Mutating an antibody Fv against a Sphingomonas PqqD family protein

Target, a PqqD family protein from Sphingomonas: MNALTARRLPGLVEAEIDGELVALHIENGTCYSFNATAAHIWALLDRPRSVADICAALTADFDVDPATCGDQVVLLLRDLQKDGLAVLEGDQAASASR

Starting Fv, with heavy chain (HC) and light chain (LC) each numbered sequentially: VH: QVQLQESGAELVRPGASVKLSCKASGYTFTDGNMNWVKQRPGQGLEWIGNIDSDSGRTNYNQKFKDKATLTVDKSSNTAYIQLSSPTSEDSAVYYCTRVYRGHEYWGQGTTLTVSA VL: DIQLTQSPALMSASPGEKVTMTCSASSSVTVMYWYQQKPRSSPKPWIYLTDDLASGVPARFSGSGSGTSYSLTISSMEAEDAATYYCQQVNNFPLTFGGGTKLELK

The two are predicted to dock like this:
Amino acid sequence: MNALTARRLPGLVEAEIDGELVALHIENGTCYSFNATAAHIWALLDRPRSVADICAALTADFDVDPATCGDQVVLLLRDLQKDGLAVLEGDQAASASR
Amino acid sequence: QVQLQESGAELVRPGASVKLSCKASGYTFTDGNMNWVKQRPGQGLEWIGNIDSDSGRTNYNQKFKDKATLTVDKSSNTAYIQLSSPTSEDSAVYYCTRVYRGHEYWGQGTTLTVSA
Amino acid sequence: DIQLTQSPALMSASPGEKVTMTCSASSSVTVMYWYQQKPRSSPKPWIYLTDDLASGVPARFSGSGSGTSYSLTISSMEAEDAATYYCQQVNNFPLTFGGGTKLELK
């Protein structure tokens, strides 16, 4: 799970509205507002990042337990994926072992 | 534009408690932690601890847990470090630092001198 | 506590020379951060997440490494690169810095 990577999906523009980071989907106009943790992770996704690297970056800025950070980051990234903002990758042929 | 403005240089006598400040501007103050770093003259950097700017929850380097007290005032966007019972070993430059939206910012540093 | 050992403690380089300095961790860390500090100035973020340059850092700088061994490289030394460089780990509290590598212009 910590080897999973995330990247932003295309077709989004960012804006700051009243100090809040928002992303706008160009094609459908849907707007997503980031809380502090999500905005921080979103900034890190200016390049593809592993969950492990995201967790390491969060240690100094947020008080997160390293043992649970990976799971919490994956949950957040899956929410971004559900909203069409990012994709969570890194499963290669691992699903073939089922 | 994110700025961290630290208080001016301090000269104190041993034992006289001192409180240094770090005023933040240009970002949402409550979005994350403020860290404090010590640098003695001609020496390297030591992490003192951090404080969540919203909740006030702290993490201390065990070395400093009986020396430093970190607080925040959300109404003035200011973080503080208070040093109890200063000695000559506490003479150093003190920096506040934080990350905001992937970028790391440092204050200019406050020089504390504890005279004998 | 994770100790970071920087080598060498002091080095010199002429303009145009390639410079490499190292940061060794006492246990495995995920990423490494690097700071540049000049006399009478605060440390400046230089490299974050092992290999990403902070804003305004010249492209002649690069970072690499994994596990317990990390490095900062300057492909071609310039006079303005003379400074002290510190590495930092953020894997475990307390956060810790290396002792620094002082780079002087020869």
């Amino acid at each position: 799970m910590n080897a999973l990577t995330a990247r932003r999906l295309p077709g989004l523009v960012e804006a700051e509205i009243d100090g809040e980071l928002v992303a706008l989907h160009i094609e459908n106009g849907t707007c997503y507002s980031f809380n502090a943790t999500a905005a921080h992770i979103w900034a890190l996704l200016d390049r593809p990042r592993s969950v492990a690297d995201i967790c390491a970056a969060l240690t100094a800025d947020f008080d997160v337990d390293p043992a649970t950070c990976g799971d919490q980051v994956v949950l957040l990234l899956r929410d971004l994926q559900k909203d069409g903002l990012a994709v969570l990758e890194g499963d290669q042929a691992a699903s073939a072992s089922r | 534009q994110v700025q961290l403005q630290e208080s001016g240089a301090e000269l104190v006598r041993p034992g006289a408690s001192v409180k240094l400040s770090c005023k933040a501007s240009g970002y949402t103050f409550t979005d994350g932690n403020m860290n404090w770093v010590k640098q003695r003259p001609g020496q390297g950097l030591e992490w003192i601890g951090n404080i969540d700017s919203d909740s006030g929850r702290t993490n201390y380097n065990q070395k400093f847990k009986d020396k430093a007290t970190l607080t925040v005032d959300k109404s003035s966007n200011t973080a503080y470090i208070q040093l109890s019972s200063p000695t000559s070993e506490d003479s150093a430059v003190y920096y506040c630092t934080r990350v905001y939206r992937g970028h790391e910012y440092w204050g200019q540093g406050t020089t504390l001198t504890v005279s004998a | 506590d994770i100790q970071l050992t920087q080598s060498p403690a002091l080095m010199s380089a002429s303009p145009g020379e390639k410079v490499t300095m190292t940061c060794s961790a006492s246990s495995s860390v995920t990423v490494m951060y690097w700071y540049q500090q000049k006399p009478r100035s605060s440390p400046k973020p230089w490299i974050y997440l092992t290999d990403d340059l902070a804003s305004g850092v010249p492209a002649r700088f690069s970072g690499s490494g994994s596990g317990t061994s990390y490095s900062l490289t300057i492909s071609s030394m310039e006079a303005e690169d003379a400074a002290t460089y510190y590495c930092q780990q953020v894997n475990n509290f307390p956060l810790t810095f290396g002792g620094g590598t002082k780079l002087e212009l020869k």

All structures and binding effects here are computer predictions, not measurements.

1. Problem: With the starting Fv as the reference, is predicted binding preserved, improved, or reduced following HC Asn59Asp/Gly102Tyr? Solution: Greatly reduced. In the reference, HC Asn59 makes no lasting contact, and HC Gly102 in CDR-H3 just grazes target His40 and Ala43. The variant cannot be placed reliably on the target. A tyrosine ring may crowd that helix, but the new charge at HC 59 could also be responsible.

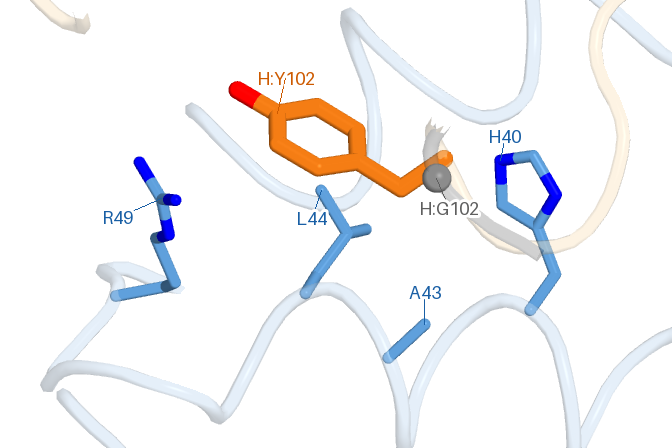
HC Gly102Tyr near target His40, Ala43, Leu44 and Arg49, with the old side chain gray, the new one orange and target residues blue. Dashes in these pictures mark polar contacts in a single prediction; a bond that most other predictions lack is treated as absent in the text.

2. Problem: Say we engineered HC Asn33Ser/Arg57Val into the binder. Is the prediction a gain, a loss, or no real change in binding? Solution: A large loss. HC Asn33 in CDR-H1 lies against target Asp61 and Phe62, sharing a backbone hydrogen bond with Asp61, while HC Arg57 in CDR-H2 forms a salt bridge with target Asp63. The variant has no dependable pose. Serine offers less surface and valine no charge, so both may loosen the hold on this acidic loop.

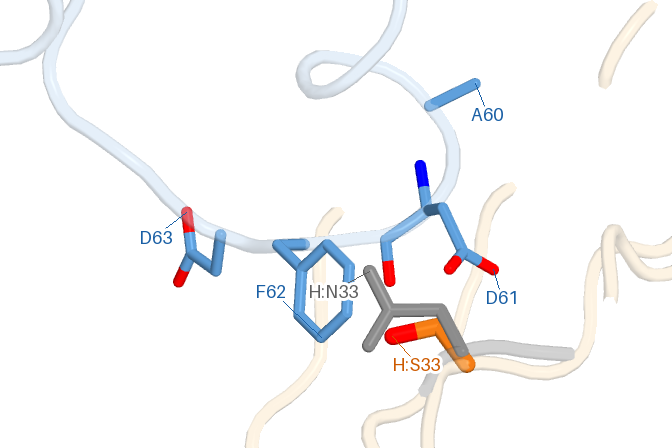
HC Asn33Ser, overlaid on the reference pose, beside target Ala60, Asp61, Phe62 and Asp63.

3. Problem: Is HC Arg57Met/Arg101Ile predicted to be deleterious to binding? Solution: Yes, deleterious. HC Met57 gives up the salt bridge to target Asp63. HC Arg101 in CDR-H3 pairs with target Glu16, hydrogen-bonds to the Gly19 backbone and rests against Leu21, whereas isoleucine only brushes the area. HC Asn33, Asn35 and Val99 gain contacts along target Ala60 to Phe62, apparently too little to offset two lost charge pairs.

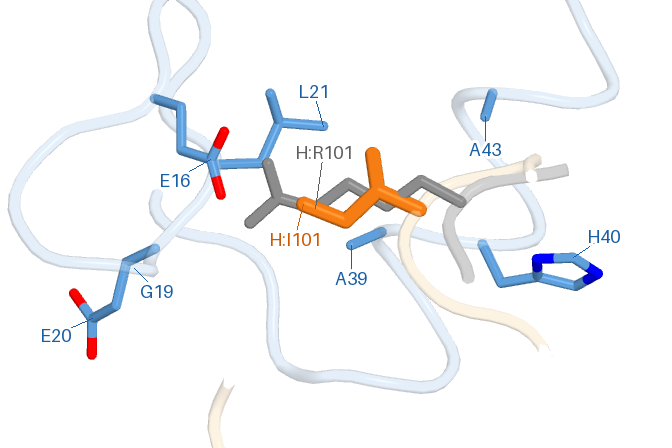
HC Arg101Ile among target Glu16, Gly19, Leu21 and His40.

4. Problem: Would the LC Leu49Phe/Leu95Ala variant be expected to bind less well than the reference? Solution: Yes, much weaker binding is predicted. LC Leu49 in CDR-L2 leans on target Arg49, and LC Leu95 in CDR-L3 covers target Ala60. No trustworthy complex emerges for the variant. Alanine may be too short to reach Ala60, or the rigid phenylalanine may fit poorly beside Arg49; the pairing does not tell us which.

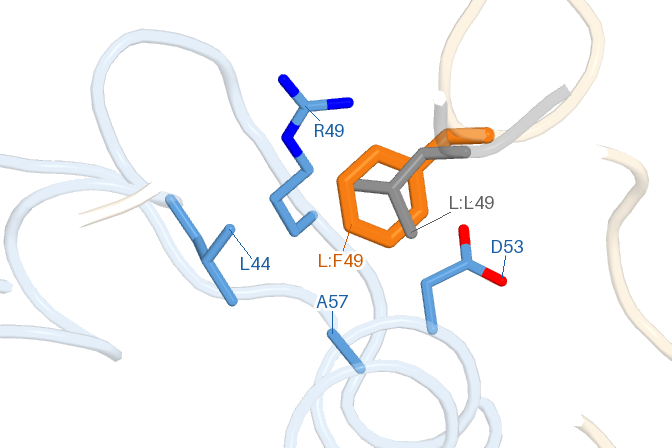
LC Leu49Phe near target Leu44, Arg49, Asp53 and Ala57.

5. Problem: What is the expected affinity change for the HC Tyr100Lys, LC Thr30Ser variant? Solution: None to speak of, so the reference stays. HC Tyr100 only skims target Glu16 and Gly19, and lysine forms no salt bridge with Glu16 despite its charge. In CDR-L1, losing the methyl of LC Thr30 lightens its contact with target Ala52 and Ala56. LC Asp52 also stops nestling against target Arg47, while HC Asn33, Asn35 and Val99 gain contacts along target Ala60 to Phe62. These shifts may simply cancel.

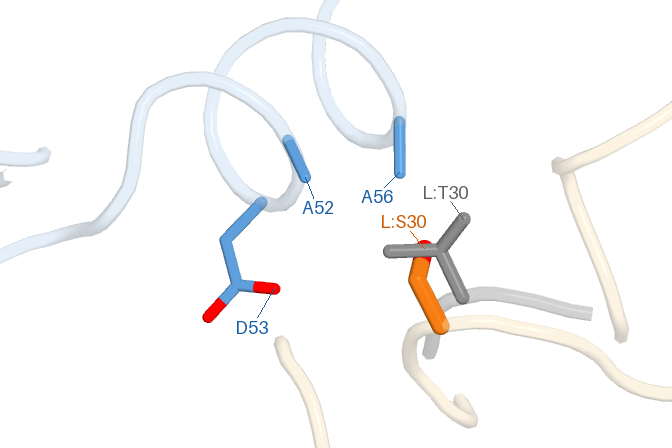
LC Thr30Ser beside target Ala52, Asp53 and Ala56.

6. Problem: Is predicted binding enhanced by the HC Asn59Ile, LC Leu95Gly variant? Solution: No, sharply diminished. HC Asn59 has no persistent contact to lose, but glycine at LC 95 removes the whole side chain that covers target Ala60, and the binding mode becomes uncertain. Together with variant 4, this suggests that LC 95 needs nonpolar bulk. However, both HC 59 replacements also accompany large losses, so an indirect role for that asparagine remains possible.

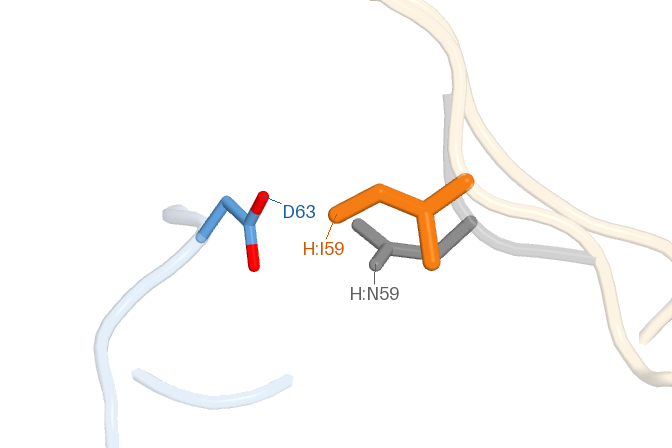
HC Asn59Ile, overlaid on the reference pose, with target Asp63.

7. Problem: Is predicted binding preserved, improved, or reduced following HC Tyr100His, LC Leu95Phe? Solution: Improved, and this variant becomes the reference. LC Phe95 keeps the contact with target Ala60, HC His100 makes no regular contact in this model, and LC Val90 loses touch with target Ala56. The contacts alone do not explain the gain. A broad ring may cover the small alanine better, consistent with the losses when LC 95 shrinks, but the histidine could contribute too.

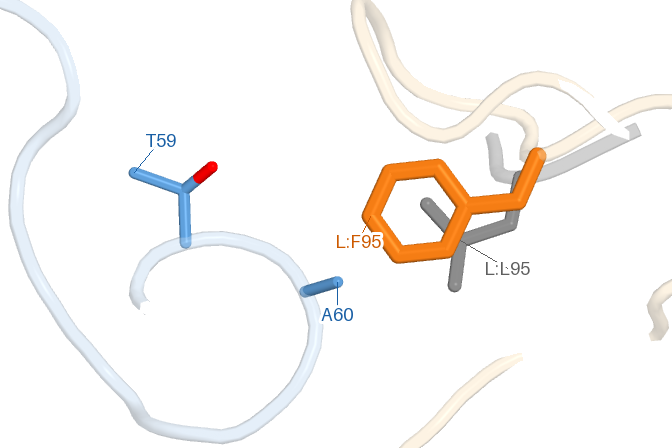
LC Leu95Phe beside target Thr59 and Ala60.

8. Problem: Say we introduced HC Asn35Ile/Arg101Tyr. Is the prediction a gain, a loss, or no real change in binding? Solution: A large loss, with no reliable pose. Tyrosine cannot reproduce the salt bridge from HC Arg101 to target Glu16, and may also miss its hydrogen bond to the Gly19 backbone. HC Asn35 has no stable contact in this reference, but it hydrogen-bonds to target Asp61 in variants 3 and 5, an option that an isoleucine side chain lacks.

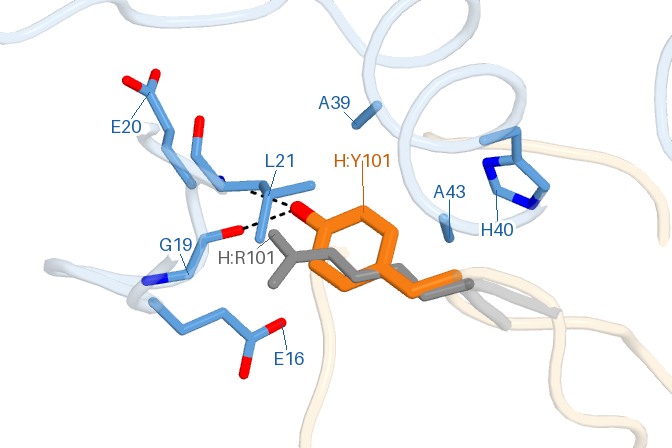
HC Arg101Tyr among target Glu16, Gly19, Leu21 and His40.

9. Problem: Is HC Arg101Ser/Gly102Val expected to be deleterious to binding? Solution: Yes, severely. Serine is uncharged and probably too short to replace the links from HC Arg101 to target Glu16 and Gly19. Valine adds a branched side chain where HC Gly102 lightly meets target His40 and Ala43, and may distort CDR-H3. The variant finds no convincing pose, so these explanations rest on the reference alone.

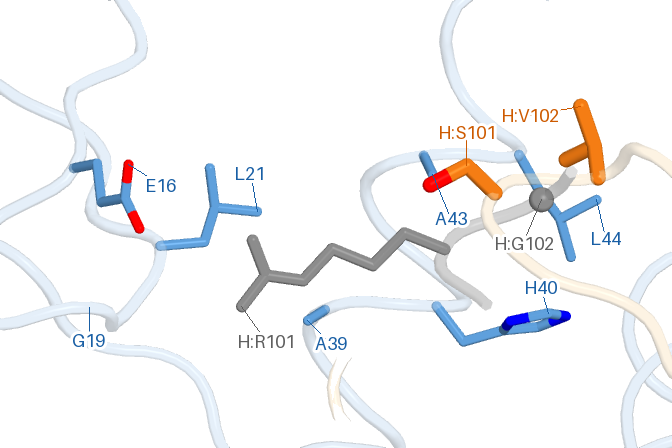
HC Arg101Ser/Gly102Val near target Glu16, Gly19, His40 and Ala43.

10. Problem: Would the HC Ser55Leu, LC Val31Leu variant be expected to bind less well than the reference? Solution: Yes, far weaker binding is predicted. In CDR-H2, leucine loses the faint contact of HC Ser55 with target Asp63. LC Leu31 keeps valine's contact with target Asp53 and adds Ala56. These modest changes do not account for so large a drop, though extra hydrocarbon near either aspartate may be unfavorable. An added contact need not mean a better design.

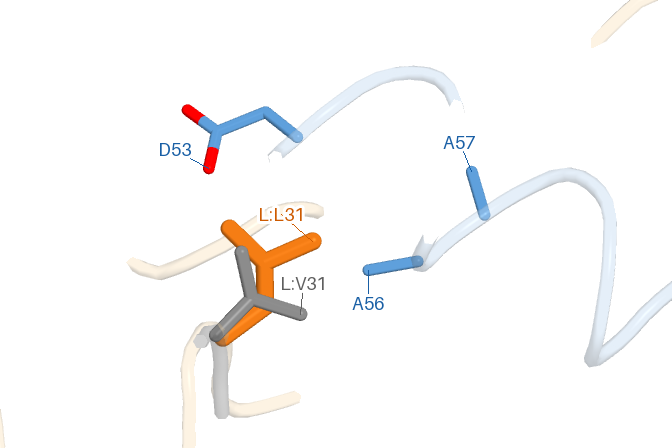
LC Val31Leu beside target Asp53, Ala56 and Ala57.

11. Problem: What is the expected affinity change for the HC Gly32Asp/Gly102Gln variant? Solution: A steep decrease. HC Gly32 just reaches target Asp61 and Phe62, and HC Gly102 just reaches target His40 and Ala43. With both replaced, the pose is unresolved. Aspartate at HC 32 plausibly repels Asp61, while glutamine, like tyrosine and valine before it, may project too far from HC 102 toward the helix.

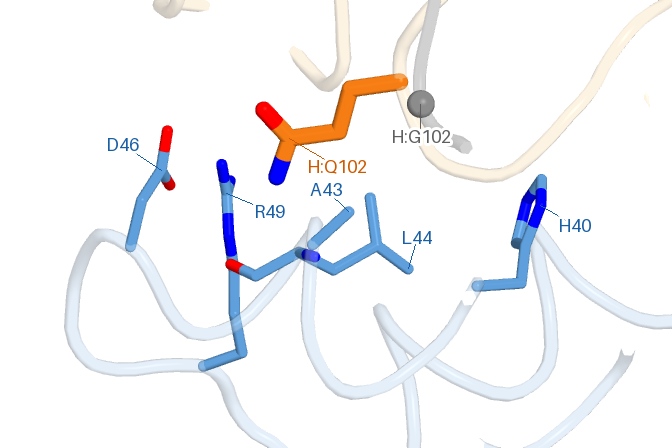
HC Gly102Gln, overlaid on the reference pose, near target His40, Ala43 and Leu44.

12. Problem: Is predicted binding enhanced by the HC Glu104Arg, LC Asn91Asp variant? Solution: Yes, enhanced, and it takes over as the reference. Neither original residue holds a contact, nor does LC Asp91, but HC Arg104 in CDR-H3 forms a salt bridge with target Asp61. HC Asn33 and Asn35 gain hydrogen bonds to the target Ala60 backbone, and Asn35 another to Asp61, while LC Val90 slips off Ala60. Reversing the charge near an acidic loop is the likeliest explanation, although the two mutations are not tested separately.

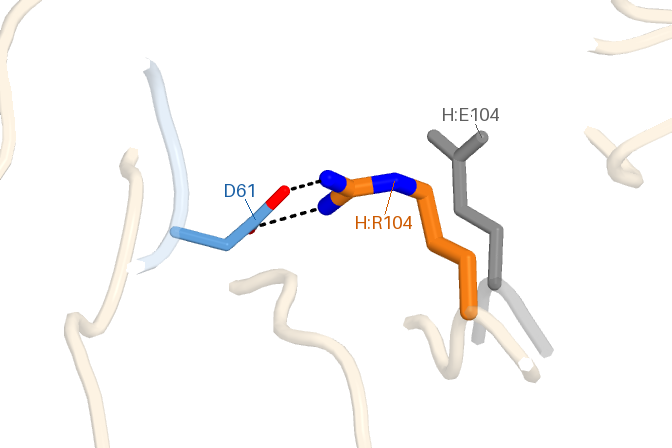
HC Glu104Arg with target Asp61.

13. Problem: Is predicted binding preserved, improved, or reduced following HC Asn33Arg/Gly102Pro? Solution: Improved, making this the new reference. HC Arg33 retains asparagine's contacts with target Asp61 and Phe62, trades a hydrogen bond to the Ala60 backbone for one to Thr59, and adds a salt bridge with Asp63. HC Pro102 gives up glycine's backbone hydrogen bond to target His40 but sits against Ala43. Elsewhere, HC Arg101 shifts from target Leu21 to His40, and LC Val90 regains target Ala60 as HC Asn35 and Asn50 lose their bonds to its backbone. The extra charge pair may help, and so may proline, whose compact ring could stiffen CDR-H3 without protruding as the earlier replacements might.

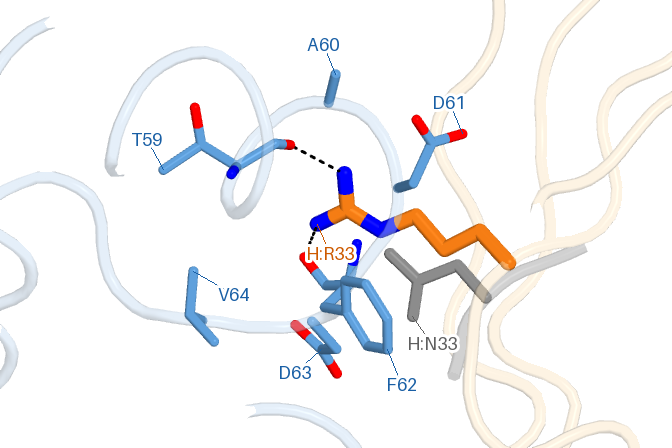
HC Asn33Arg beside target Thr59, Asp61, Phe62 and Asp63.

14. Problem: Say we engineered HC Asp31Phe/Arg33Val into the reference. Is the prediction a gain, a loss, or no real change in binding? Solution: A loss. HC Phe31 meets target Ala36 just as aspartate does. HC Val33 still lies along the loop and keeps the backbone bond to target Asp61, but forfeits the Asp63 salt bridge and the hydrogen bonds to Thr59 and Phe62. LC Leu49 gains contact with target Asp53, while LC Asp51 loses its salt bridge to target Arg47. Nonpolar contact at HC 33 appears a poor substitute for arginine's polar reach.

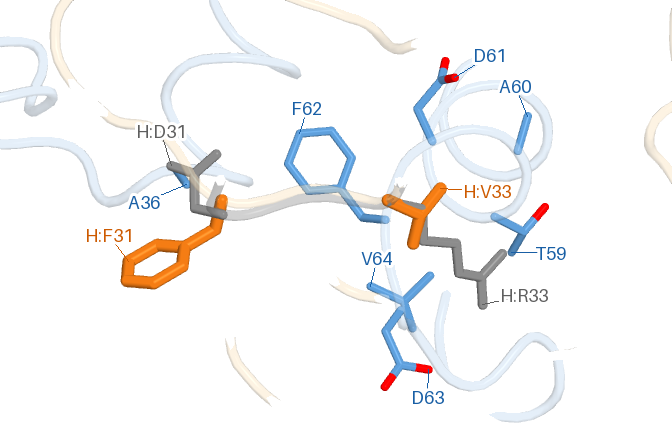
HC Asp31Phe/Arg33Val near target Ala36, Thr59, Asp61, Phe62 and Asp63.

15. Problem: Is HC Arg101Gln, LC Asp51Trp predicted to be deleterious to binding? Solution: Yes, deleterious. HC Gln101 leaves target Glu16, Gly19, Ala39 and His40, instead touching Leu44 and hydrogen-bonding to the Ala57 backbone. In CDR-L2, LC Trp51 abandons aspartate's salt bridge with target Arg47 and finds no replacement. As in variant 3, new uncharged contacts seem unable to make up for two broken charge pairs.

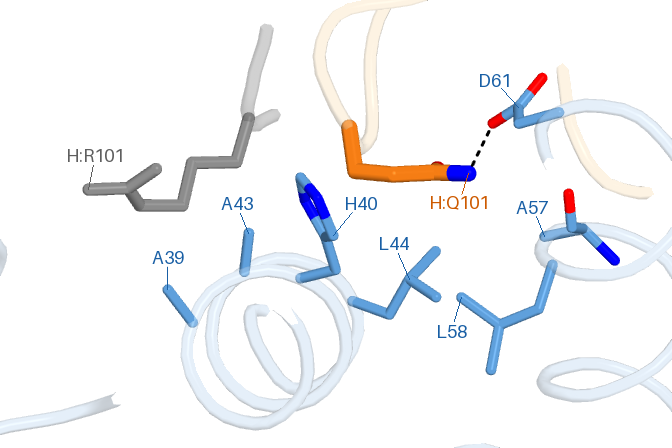
HC Arg101Gln near target Ala39, His40, Leu44 and Ala57.

The best design overall is variant 13, carrying HC Asn33Arg/Tyr100His/Gly102Pro/Glu104Arg and LC Asn91Asp/Leu95Phe. It is predicted to bind far better than the starting Fv, with a confidently modelled interface.

Final sequence: VH: QVQLQESGAELVRPGASVKLSCKASGYTFTDGRMNWVKQRPGQGLEWIGNIDSDSGRTNYNQKFKDKATLTVDKSSNTAYIQLSSPTSEDSAVYYCTRVHRPHRYWGQGTTLTVSA VL: DIQLTQSPALMSASPGEKVTMTCSASSSVTVMYWYQQKPRSSPKPWIYLTDDLASGVPARFSGSGSGTSYSLTISSMEAEDAATYYCQQVDNFPFTFGGGTKLELK

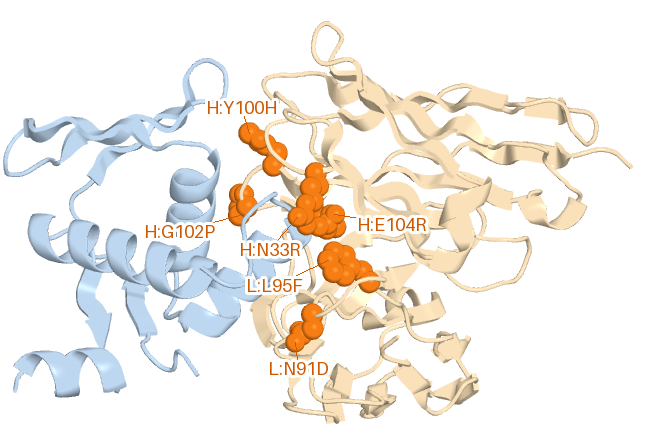
The final complex, with the target pale blue, the binder pale orange and side chains that differ from the start as orange spheres.

For this target, the predictions favor long, positive side chains facing its acidic residues: HC Arg33 and Arg57 at target Asp63, HC Arg104 at target Asp61, and HC Arg101 at target Glu16, which also hydrogen-bonds with HC His100 in the final model. The basic patch at target Arg47 and Arg49 takes the opposite charge, supplied by LC Asp51 and Asp52. Nonpolar contacts complete the fit, with LC Phe95 and Val90 over target Ala60, HC Val99 against target His40, Asp61 and Phe62, and a compact HC Pro102 against target Ala43.

The predictions disfavor neutral replacements for HC Arg57 or Arg101, serine or valine at HC 33, small residues at LC 95, and projecting side chains at HC 102. Replacing HC Asn59, or adding bulk at HC 32, HC 55 or LC 31, also warrants caution. Since every variant carries two mutations, each of these preferences is inferred from pairs.